# Mutating a minibinder against a putative restriction endonuclease domain

Our target was a putative restriction endonuclease domain-containing protein from Cytophagales.

Target sequence: MESVIEQLSEYELERGKPVPDTIHGIVQTNIAGELFIRYRSVYRIMSEVTLDTQPVGTTPDVLVYPTFEPDFQNRSARRSDPPLLTIEIQSPSQSLEVMVEKTAIYFHFGVKSCWVVLPSIKAVIVYTAPDTYRFFHDKDLLTDENAGIELPVDLLFA

Starting minibinder: QEKDKDEKDAEEFRKMMEESRKEFAEKIEEQFEEYHKNRREFRKKAGDGDSDDGSRKAKKFRREFREKIAELILKFDEEMKKAEEEARRQ

The predicted pose of the binder on its target:
Amino acid sequence: MESVIEQLSEYELERGKPVPDTIHGIVQTNIAGELFIRYRSVYRIMSEVTLDTQPVGTTPDVLVYPTFEPDFQNRSARRSDPPLLTIEIQSPSQSLEVMVEKTAIYFHFGVKSCWVVLPSIKAVIVYTAPDTYRFFHDKDLLTDENAGIELPVDLLFA
Amino acid sequence: QEKDKDEKDAEEFRKMMEESRKEFAEKIEEQFEEYHKNRREFRKKAGDGDSDDGSRKAKKFRREFREKIAELILKFDEEMKKAEEEARRQ
């Protein structure tokens, strides 16, 4: 039996790839920055690193790993080990439904939490398991129990 | 006294815009919950039935969800533009 995510073609997934704009860049920087400021002692925050996900590789906007000392003599183009958390920020050309379907790819890869960020309504959907999520917006305190992260939603869209 | 009124008017406008955004986010959340409910049903049925038929129904459902969300976002954008334009005329 094939999963719902296997019903999406590689072409459909690639056509849903974000087209960055000013808002996407601001929100991505705010998220990575707030995570770095608050959690850099325990987490390694990365941007735009490609994962060896199946059926196609993915490049999340922001990735969170347990901290590690970088080895500047051993540089990898891609990672085959899952991050703790992936964060995807919606661009105007990207459909929400494709972003939601992509969370199945991340969970299958071994990611523990996936955030889907919606700048147009200043909201964040935090998945802590397949189809298990919380919706944060407005003045909410975003909480991710798998990652142990708390962030005021207002700061992400400042 | 007139300055205090202007500041109060600006504060009320901000609160109205925040409330409108909150109501819209709640509408999106409702569609999102319905989408996930139906995804769970499709997965159960796909385990029992023809994968070709299940694939077509899942694809149709995803398209309908995408169209509903796009419609809501367009309506919200129009409402925000009208409110902003009205405030600028004052």

Nothing here was tested at the bench: all structures and effects on binding are model predictions.

## Round 1

We began with F32Y/G54Q/K59R, which was predicted to bind worse. The binder's Phe32, on helix 1, had nestled among target Leu96, Val100, Ile125, Tyr127 and Tyr133, while the other two positions made no lasting contact. Burying a hydroxyl in that greasy patch may have been costly, but the variant could not be placed reliably.

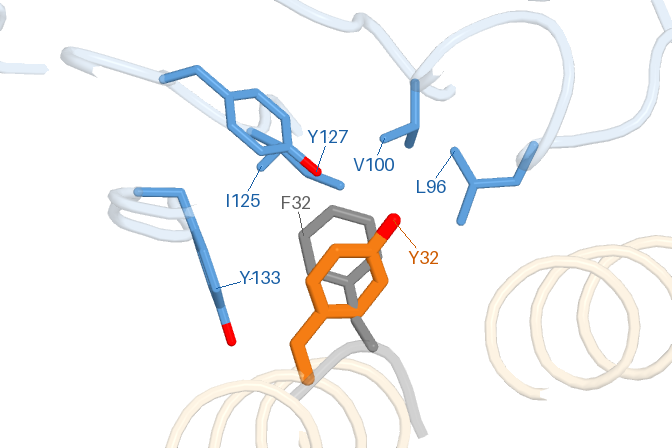
F32Y amid target Leu96, Val100, Ile125, Tyr127 and Tyr133, with the old side chain gray, the new one orange and target residues blue. Throughout, dashed lines are the polar contacts of just the one model drawn; the text goes by what most predictions agree on, which may be fewer bonds.

## Round 2

R21P/R39A/A46S underperformed in silico, and its binding mode was uncertain. In the parent, Arg21 lay against target Lys122, Arg39 formed salt bridges with target Glu101 and Asp131, and Ala46 had no steady partner. Alanine cannot make those bridges, and proline tends to break helices, so either could have been responsible.

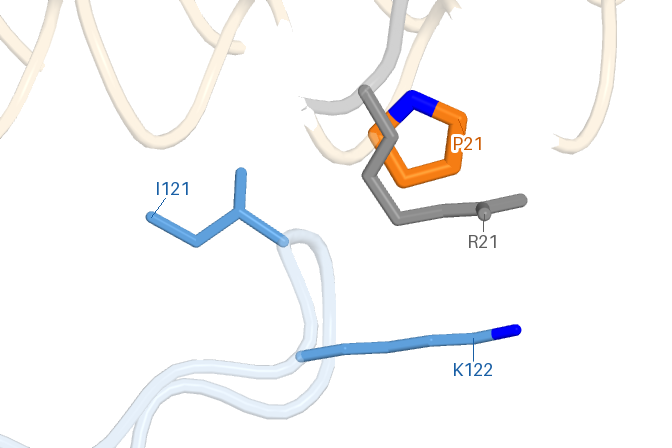
R21P beside target Ile121 and Lys122.

## Round 3

E18L/R39N/R43N/R62L was expected to reduce affinity. Glu18 had only grazed the target, but the three arginines had faced its acidic residues: Arg39 and Arg43 both bridged to Asp131, and Arg62, on helix 2, rested against Glu97 and Glu101. No dependable complex emerged, plausibly because so much complementary charge was gone.

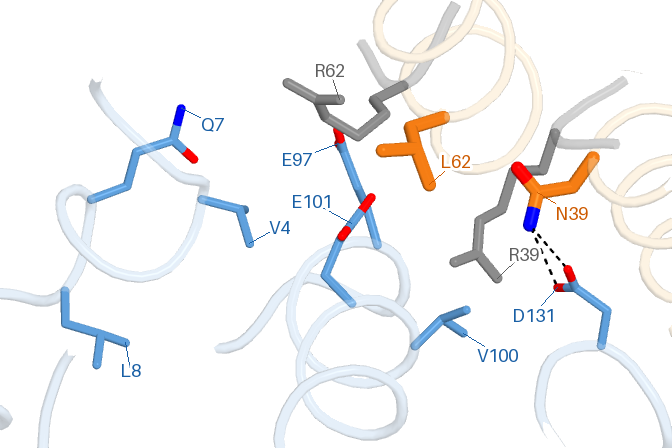
R62L and R39N, with target residues including Glu97, Glu101 and Asp131.

## Round 4

F32H/G54R/S55N/F65M was predicted to be damaging. It put a polar ring in place of Phe32 and a flexible chain in place of Phe65, which had covered target Leu96 and Glu97. Positions 54 and 55 had contributed little contact. Poorer hydrophobic packing was a reasonable suspect, though the new geometry was unresolved.

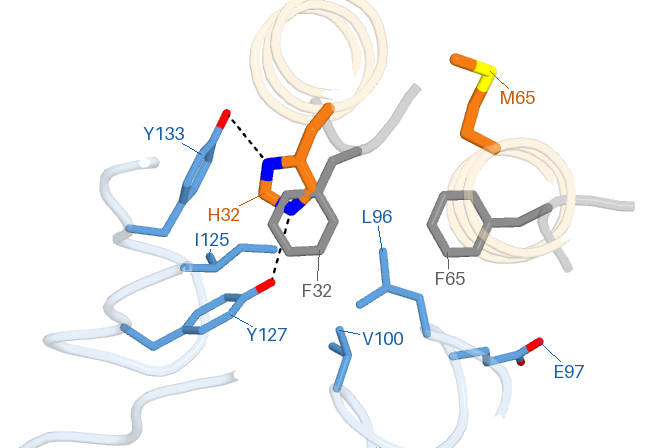
F32H and F65M near target Leu96, Glu97, Val100, Ile125, Tyr127 and Tyr133.

## Round 5

With R21K/K22L/I28R, the design was predicted to bind far worse and had no trustworthy placement. The parent's Arg21, Lys22 and Ile28 had touched target Lys122, His137 and Ile121, respectively. Pushing a charge against nonpolar Ile121 looked the harshest change, although it was not tested alone.

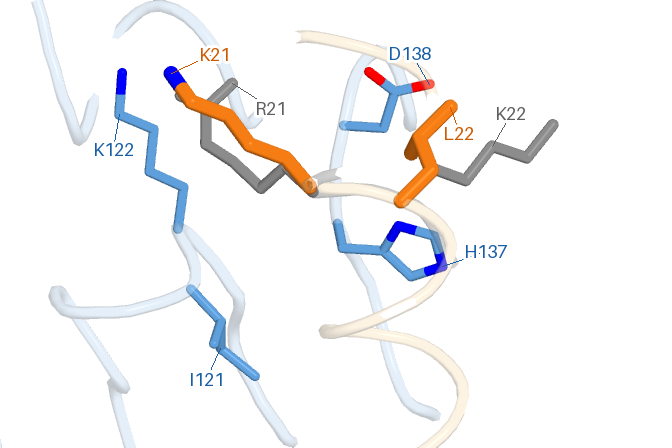
R21K and K22L, laid onto the parent's pose, near target Ile121, Lys122, His137 and Asp138.

## Round 6

R39K, on its own, was expected to enhance affinity. Lysine kept both of arginine's salt bridges, to target Glu101 and Asp131. Elsewhere, binder Ile28 and Phe32 reached target Phe135 and Glu33 gained a backbone hydrogen bond to target Tyr133, while Phe32 and Phe65 each lost a contact. Perhaps the slimmer cation let helix 1 settle differently. This became the parent.

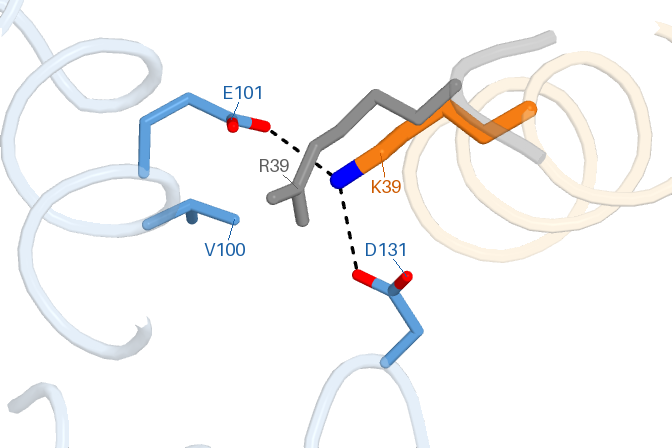
R39K with target Val100, Glu101 and Asp131.

## Round 7

E29M/H36Q/A58V was expected to hurt badly, and the model could not settle on a complex. Glu29 had leaned on target Phe135, and Ala58 had no regular partner. His36 had hydrogen-bonded to target Tyr127 and Asp131 while touching Tyr133, a combination of ring packing and polar bonding that glutamine may not have reproduced.

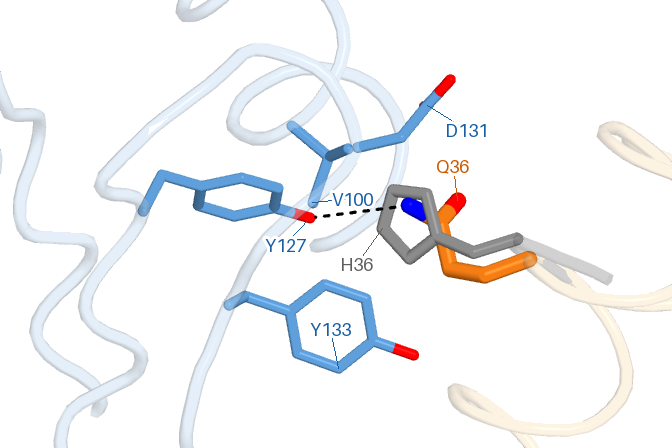
H36Q among target Val100, Tyr127, Asp131 and Tyr133.

## Round 8

R21Y left predicted binding about the same. Tyrosine lay against target Ile121 and Lys122, as arginine had, without bringing a positive charge near that lysine. Any relief may have been offset by contacts lost at binder Phe32 and Arg62. The parent stayed.

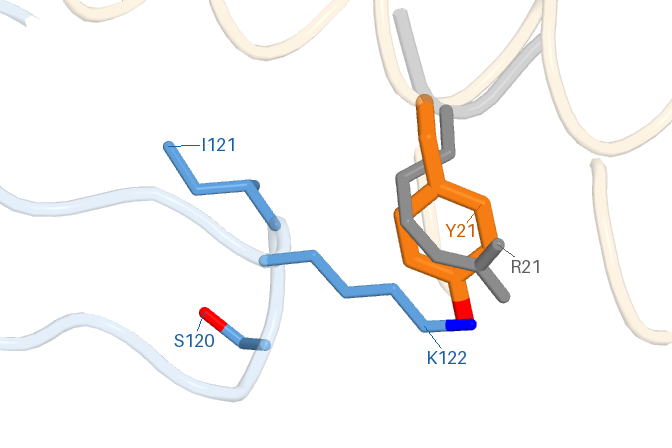
R21Y next to target Ser120, Ile121 and Lys122.

## Round 9

E29L/F32R underperformed in silico by a wide margin. Both parent residues had touched target Phe135, with Phe32 also spanning Leu96, Val100, Ile125 and Tyr133. The variant's position was uncertain, but burying an arginine there would be expensive. Tyrosine, histidine and arginine at position 32 had now all appeared in losing combinations.

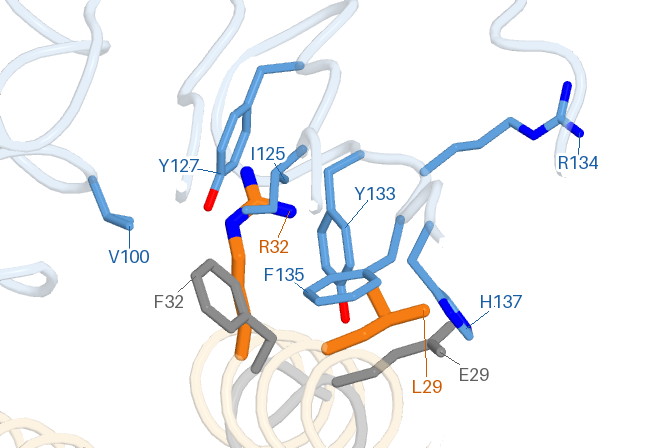
F32R and E29L, laid onto the parent's pose, with target residues including Val100, Ile125, Tyr133 and Phe135.

## Round 10

R62K was predicted to be tolerated, with no real gain. Arginine had formed a salt bridge with target Glu97 and touched Gln7 and Glu101. Lysine still touched Glu97 but bridged to Glu101, suggesting that either cation could serve this acidic pair. We kept the parent.

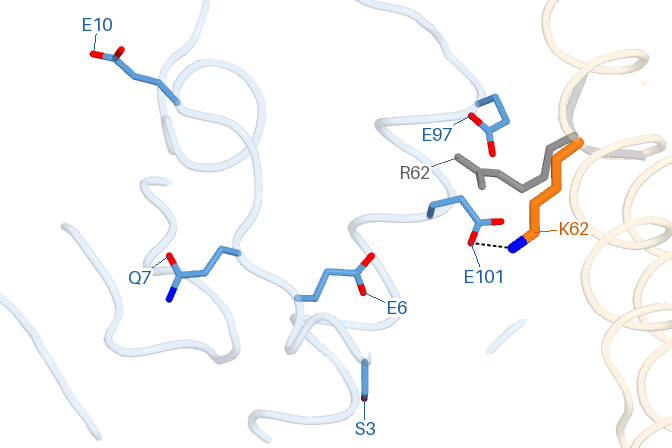
R62K with target residues including Gln7, Glu97 and Glu101.

## Round 11

M17Q/E33R outperformed the parent in silico, and both mutations were carried forward. Position 17 had no steady target contact before or after, and Arg33 kept Glu33's backbone hydrogen bond to target Tyr133. Binder His36 even lost its hydrogen bond to target Asp131, so the contacts did not explain the gain.

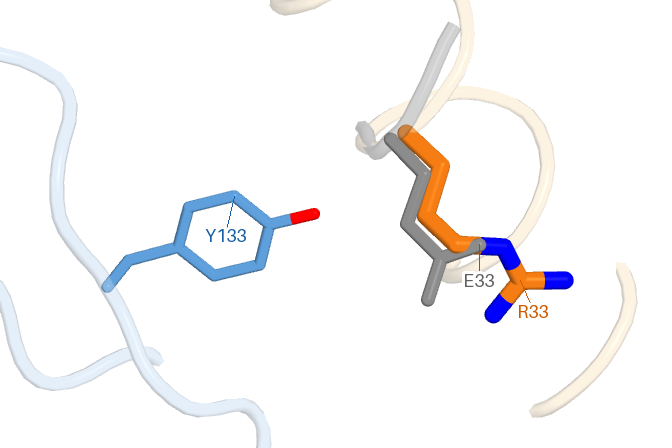
E33R beside target Tyr133.

## Round 12

E29D/F32L/I73E was predicted to be advantageous. The shorter Asp29 stayed against target Phe135 and added hydrogen bonds to Tyr133, one involving backbone. Leu32 gave up target Leu96 and Val100 but held Ile125, Tyr133 and Phe135. Position 73 merely went from brushing target Ser120 to brushing Gln90.

Elsewhere, binder Arg21 bonded to the backbone of target Ser120, and His36 regained its bond to target Asp131. Smaller side chains may have seated helix 1 more snugly, but no single mutation could be credited. All three entered the parent.

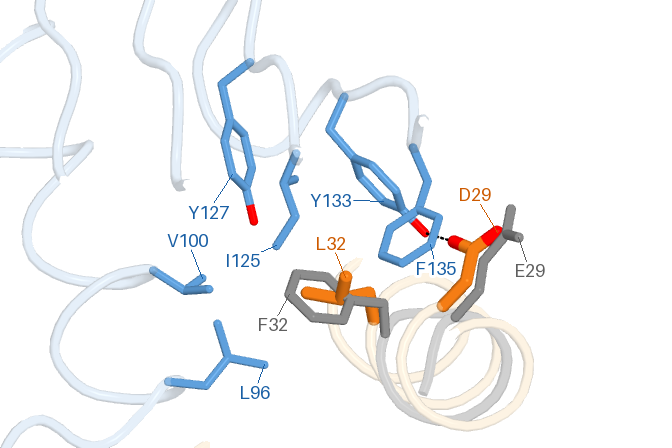
F32L and E29D against target Leu96, Val100, Ile125, Tyr127, Tyr133 and Phe135.

## Round 13

E26Q/D29R/R40Q/E73S made little difference to predicted affinity and was set aside. Gln26 turned a faint contact with target His137 into a hydrogen bond, while Arg29 kept target Phe135 but lost the bonds to Tyr133. Gln40 dropped arginine's bond to the backbone of target Asp131, and Ser73 had no steady partner. Gains and losses may have cancelled.

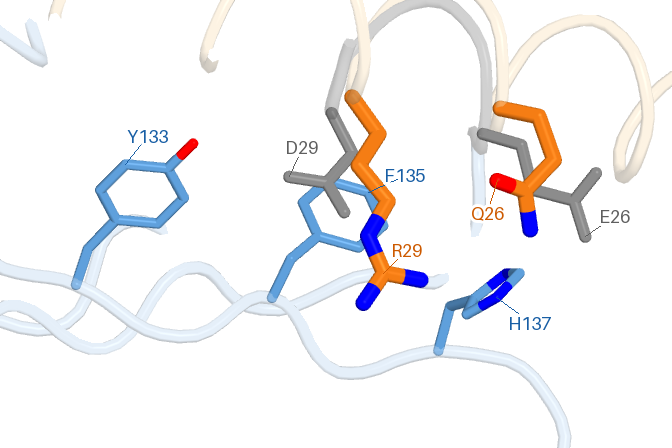
D29R and E26Q near target Tyr133, Phe135 and His137.

## Round 14

D29N/R40Q/F65Y was predicted to bind worse. Asn29 kept one hydrogen bond to target Tyr133 but lost the backbone one, and Gln40 again let go of target Asp131. Tyr65 retained target Glu97 while losing Phe65's contacts with Leu96 and Val100. Since the previous round had tolerated similar losses at positions 29 and 40, suspicion fell on the added hydroxyl at 65.

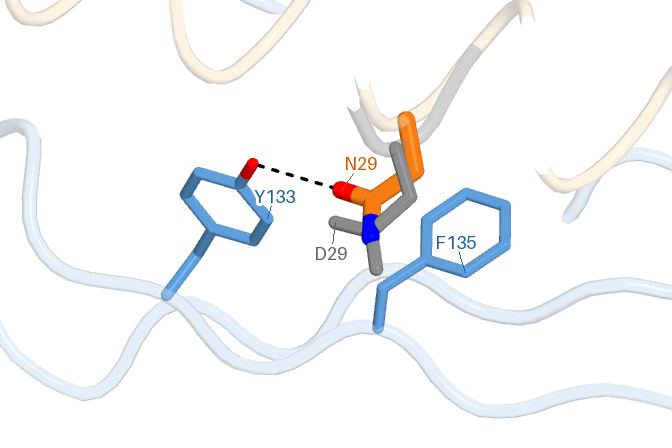
D29N with target Tyr133 and Phe135.

## Round 15

K22R/D50G was essentially neutral in silico. Arg22 reproduced lysine's contact and salt bridge with target Asp138, and position 50, in the binder's loop, made no lasting contact either way. Neither mutation was kept.

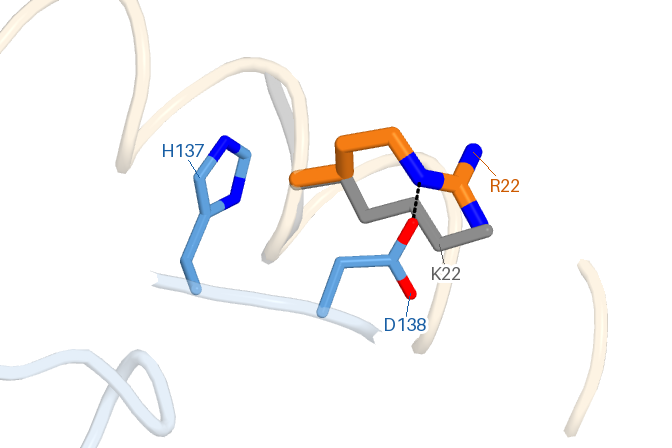
K22R near target His137 and Asp138.

## Round 16

E18D was expected neither to help nor to hurt, so the parent stood. Where Glu18 had no steady partner, Asp18 formed a salt bridge with target Lys122, and binder Arg62 gained polar contacts with target Gln7 and Glu12. Such pairs may gain little when water competes for them.

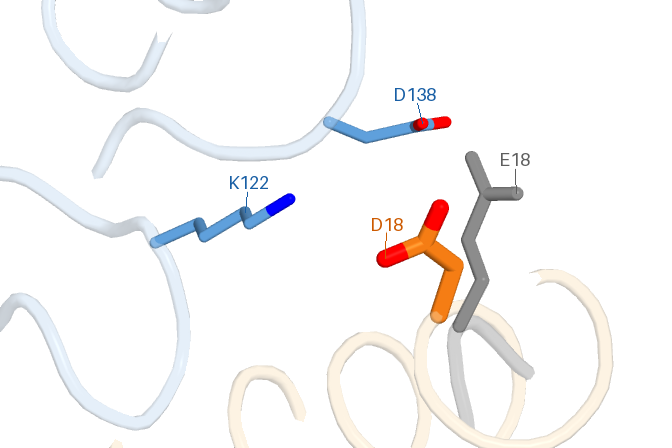
E18D with target Lys122 and Asp138.

## Round 17

E23F/I69T/E73F/A87K was expected to help, and it became the parent. Phe73, on helix 2, met target Leu96 and Ile121, whereas glutamate had only skimmed Gln90. Thr69 preserved isoleucine's contact with target Leu96, and positions 23 and 87 stayed off the interface. Binder Lys22 and Glu26 also came against target His137. The added hydrophobic cover was a tempting explanation, but four mutations had arrived together.

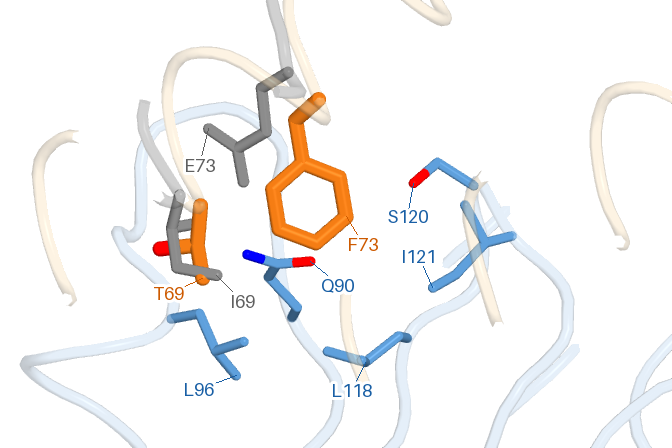
E73F and I69T near target Gln90, Leu96, Leu118, Ser120 and Ile121.

## Round 18

K22R/N38K/F73E was predicted to bind about as well as the parent, which was retained. Arg22 kept the salt bridge to target Asp138 but left His137, and position 38 remained without a partner. Glu73 traded the ring's hydrophobic contacts for a hydrogen bond to target Gln90, while binder Ile28 reached target Leu96. Phe73 thus seemed dispensable, which weakened our explanation of the previous round.

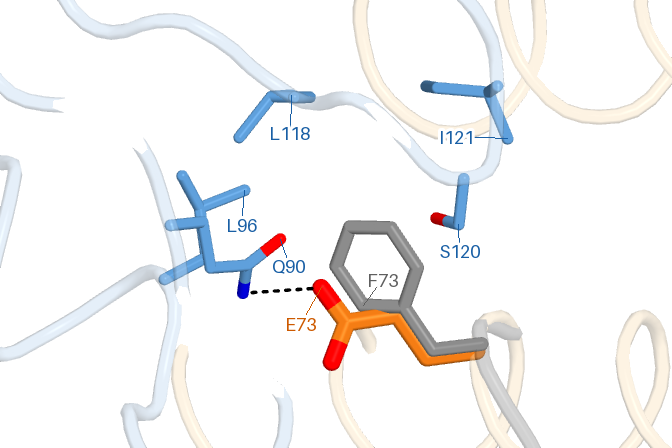
F73E near target Gln90, Leu96, Leu118, Ser120 and Ile121.

## The best design and what the target wants

The best design came from round 17. It carried M17Q/E23F/E29D/F32L/E33R/R39K/I69T/I73F/A87K and was predicted to bind far better than the start, with a confidently modelled interface.

Final sequence: QEKDKDEKDAEEFRKMQEESRKFFAEKIDEQLREYHKNKREFRKKAGDGDSDDGSRKAKKFRREFREKTAELFLKFDEEMKKAEEEKRRQ

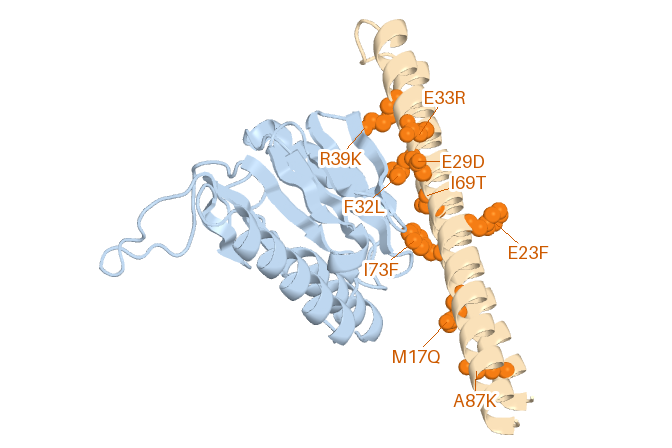
The final complex, with the target pale blue, the binder pale orange and side chains that differ from the start as orange spheres.

The predictions favored a nonpolar center. Binder Leu32 covered target Ile125, Tyr133 and Phe135, with Ile28 against target Ile121 and Phe65 against target Leu96 and Val100. Beside that center, they favored polar side chains with specific partners: Asp29 bonding to target Tyr133, and His36 to target Tyr127 and Asp131.

They also favored positive charge at binder positions 39, 43 and 62, facing target Glu97, Glu101 and Asp131. Lysine at 39 was the only mutation predicted to help in isolation. At the margins, position 21 accepted arginine or tyrosine, 22 either lysine or arginine, and 73 polar or aromatic residues.

Although the evidence came from combined mutations, the predictions argued against polar or charged groups at 28 and 32, replacing His36 or Phe65, proline within helix 1, and stripping away the cations that met the target's acidic patch.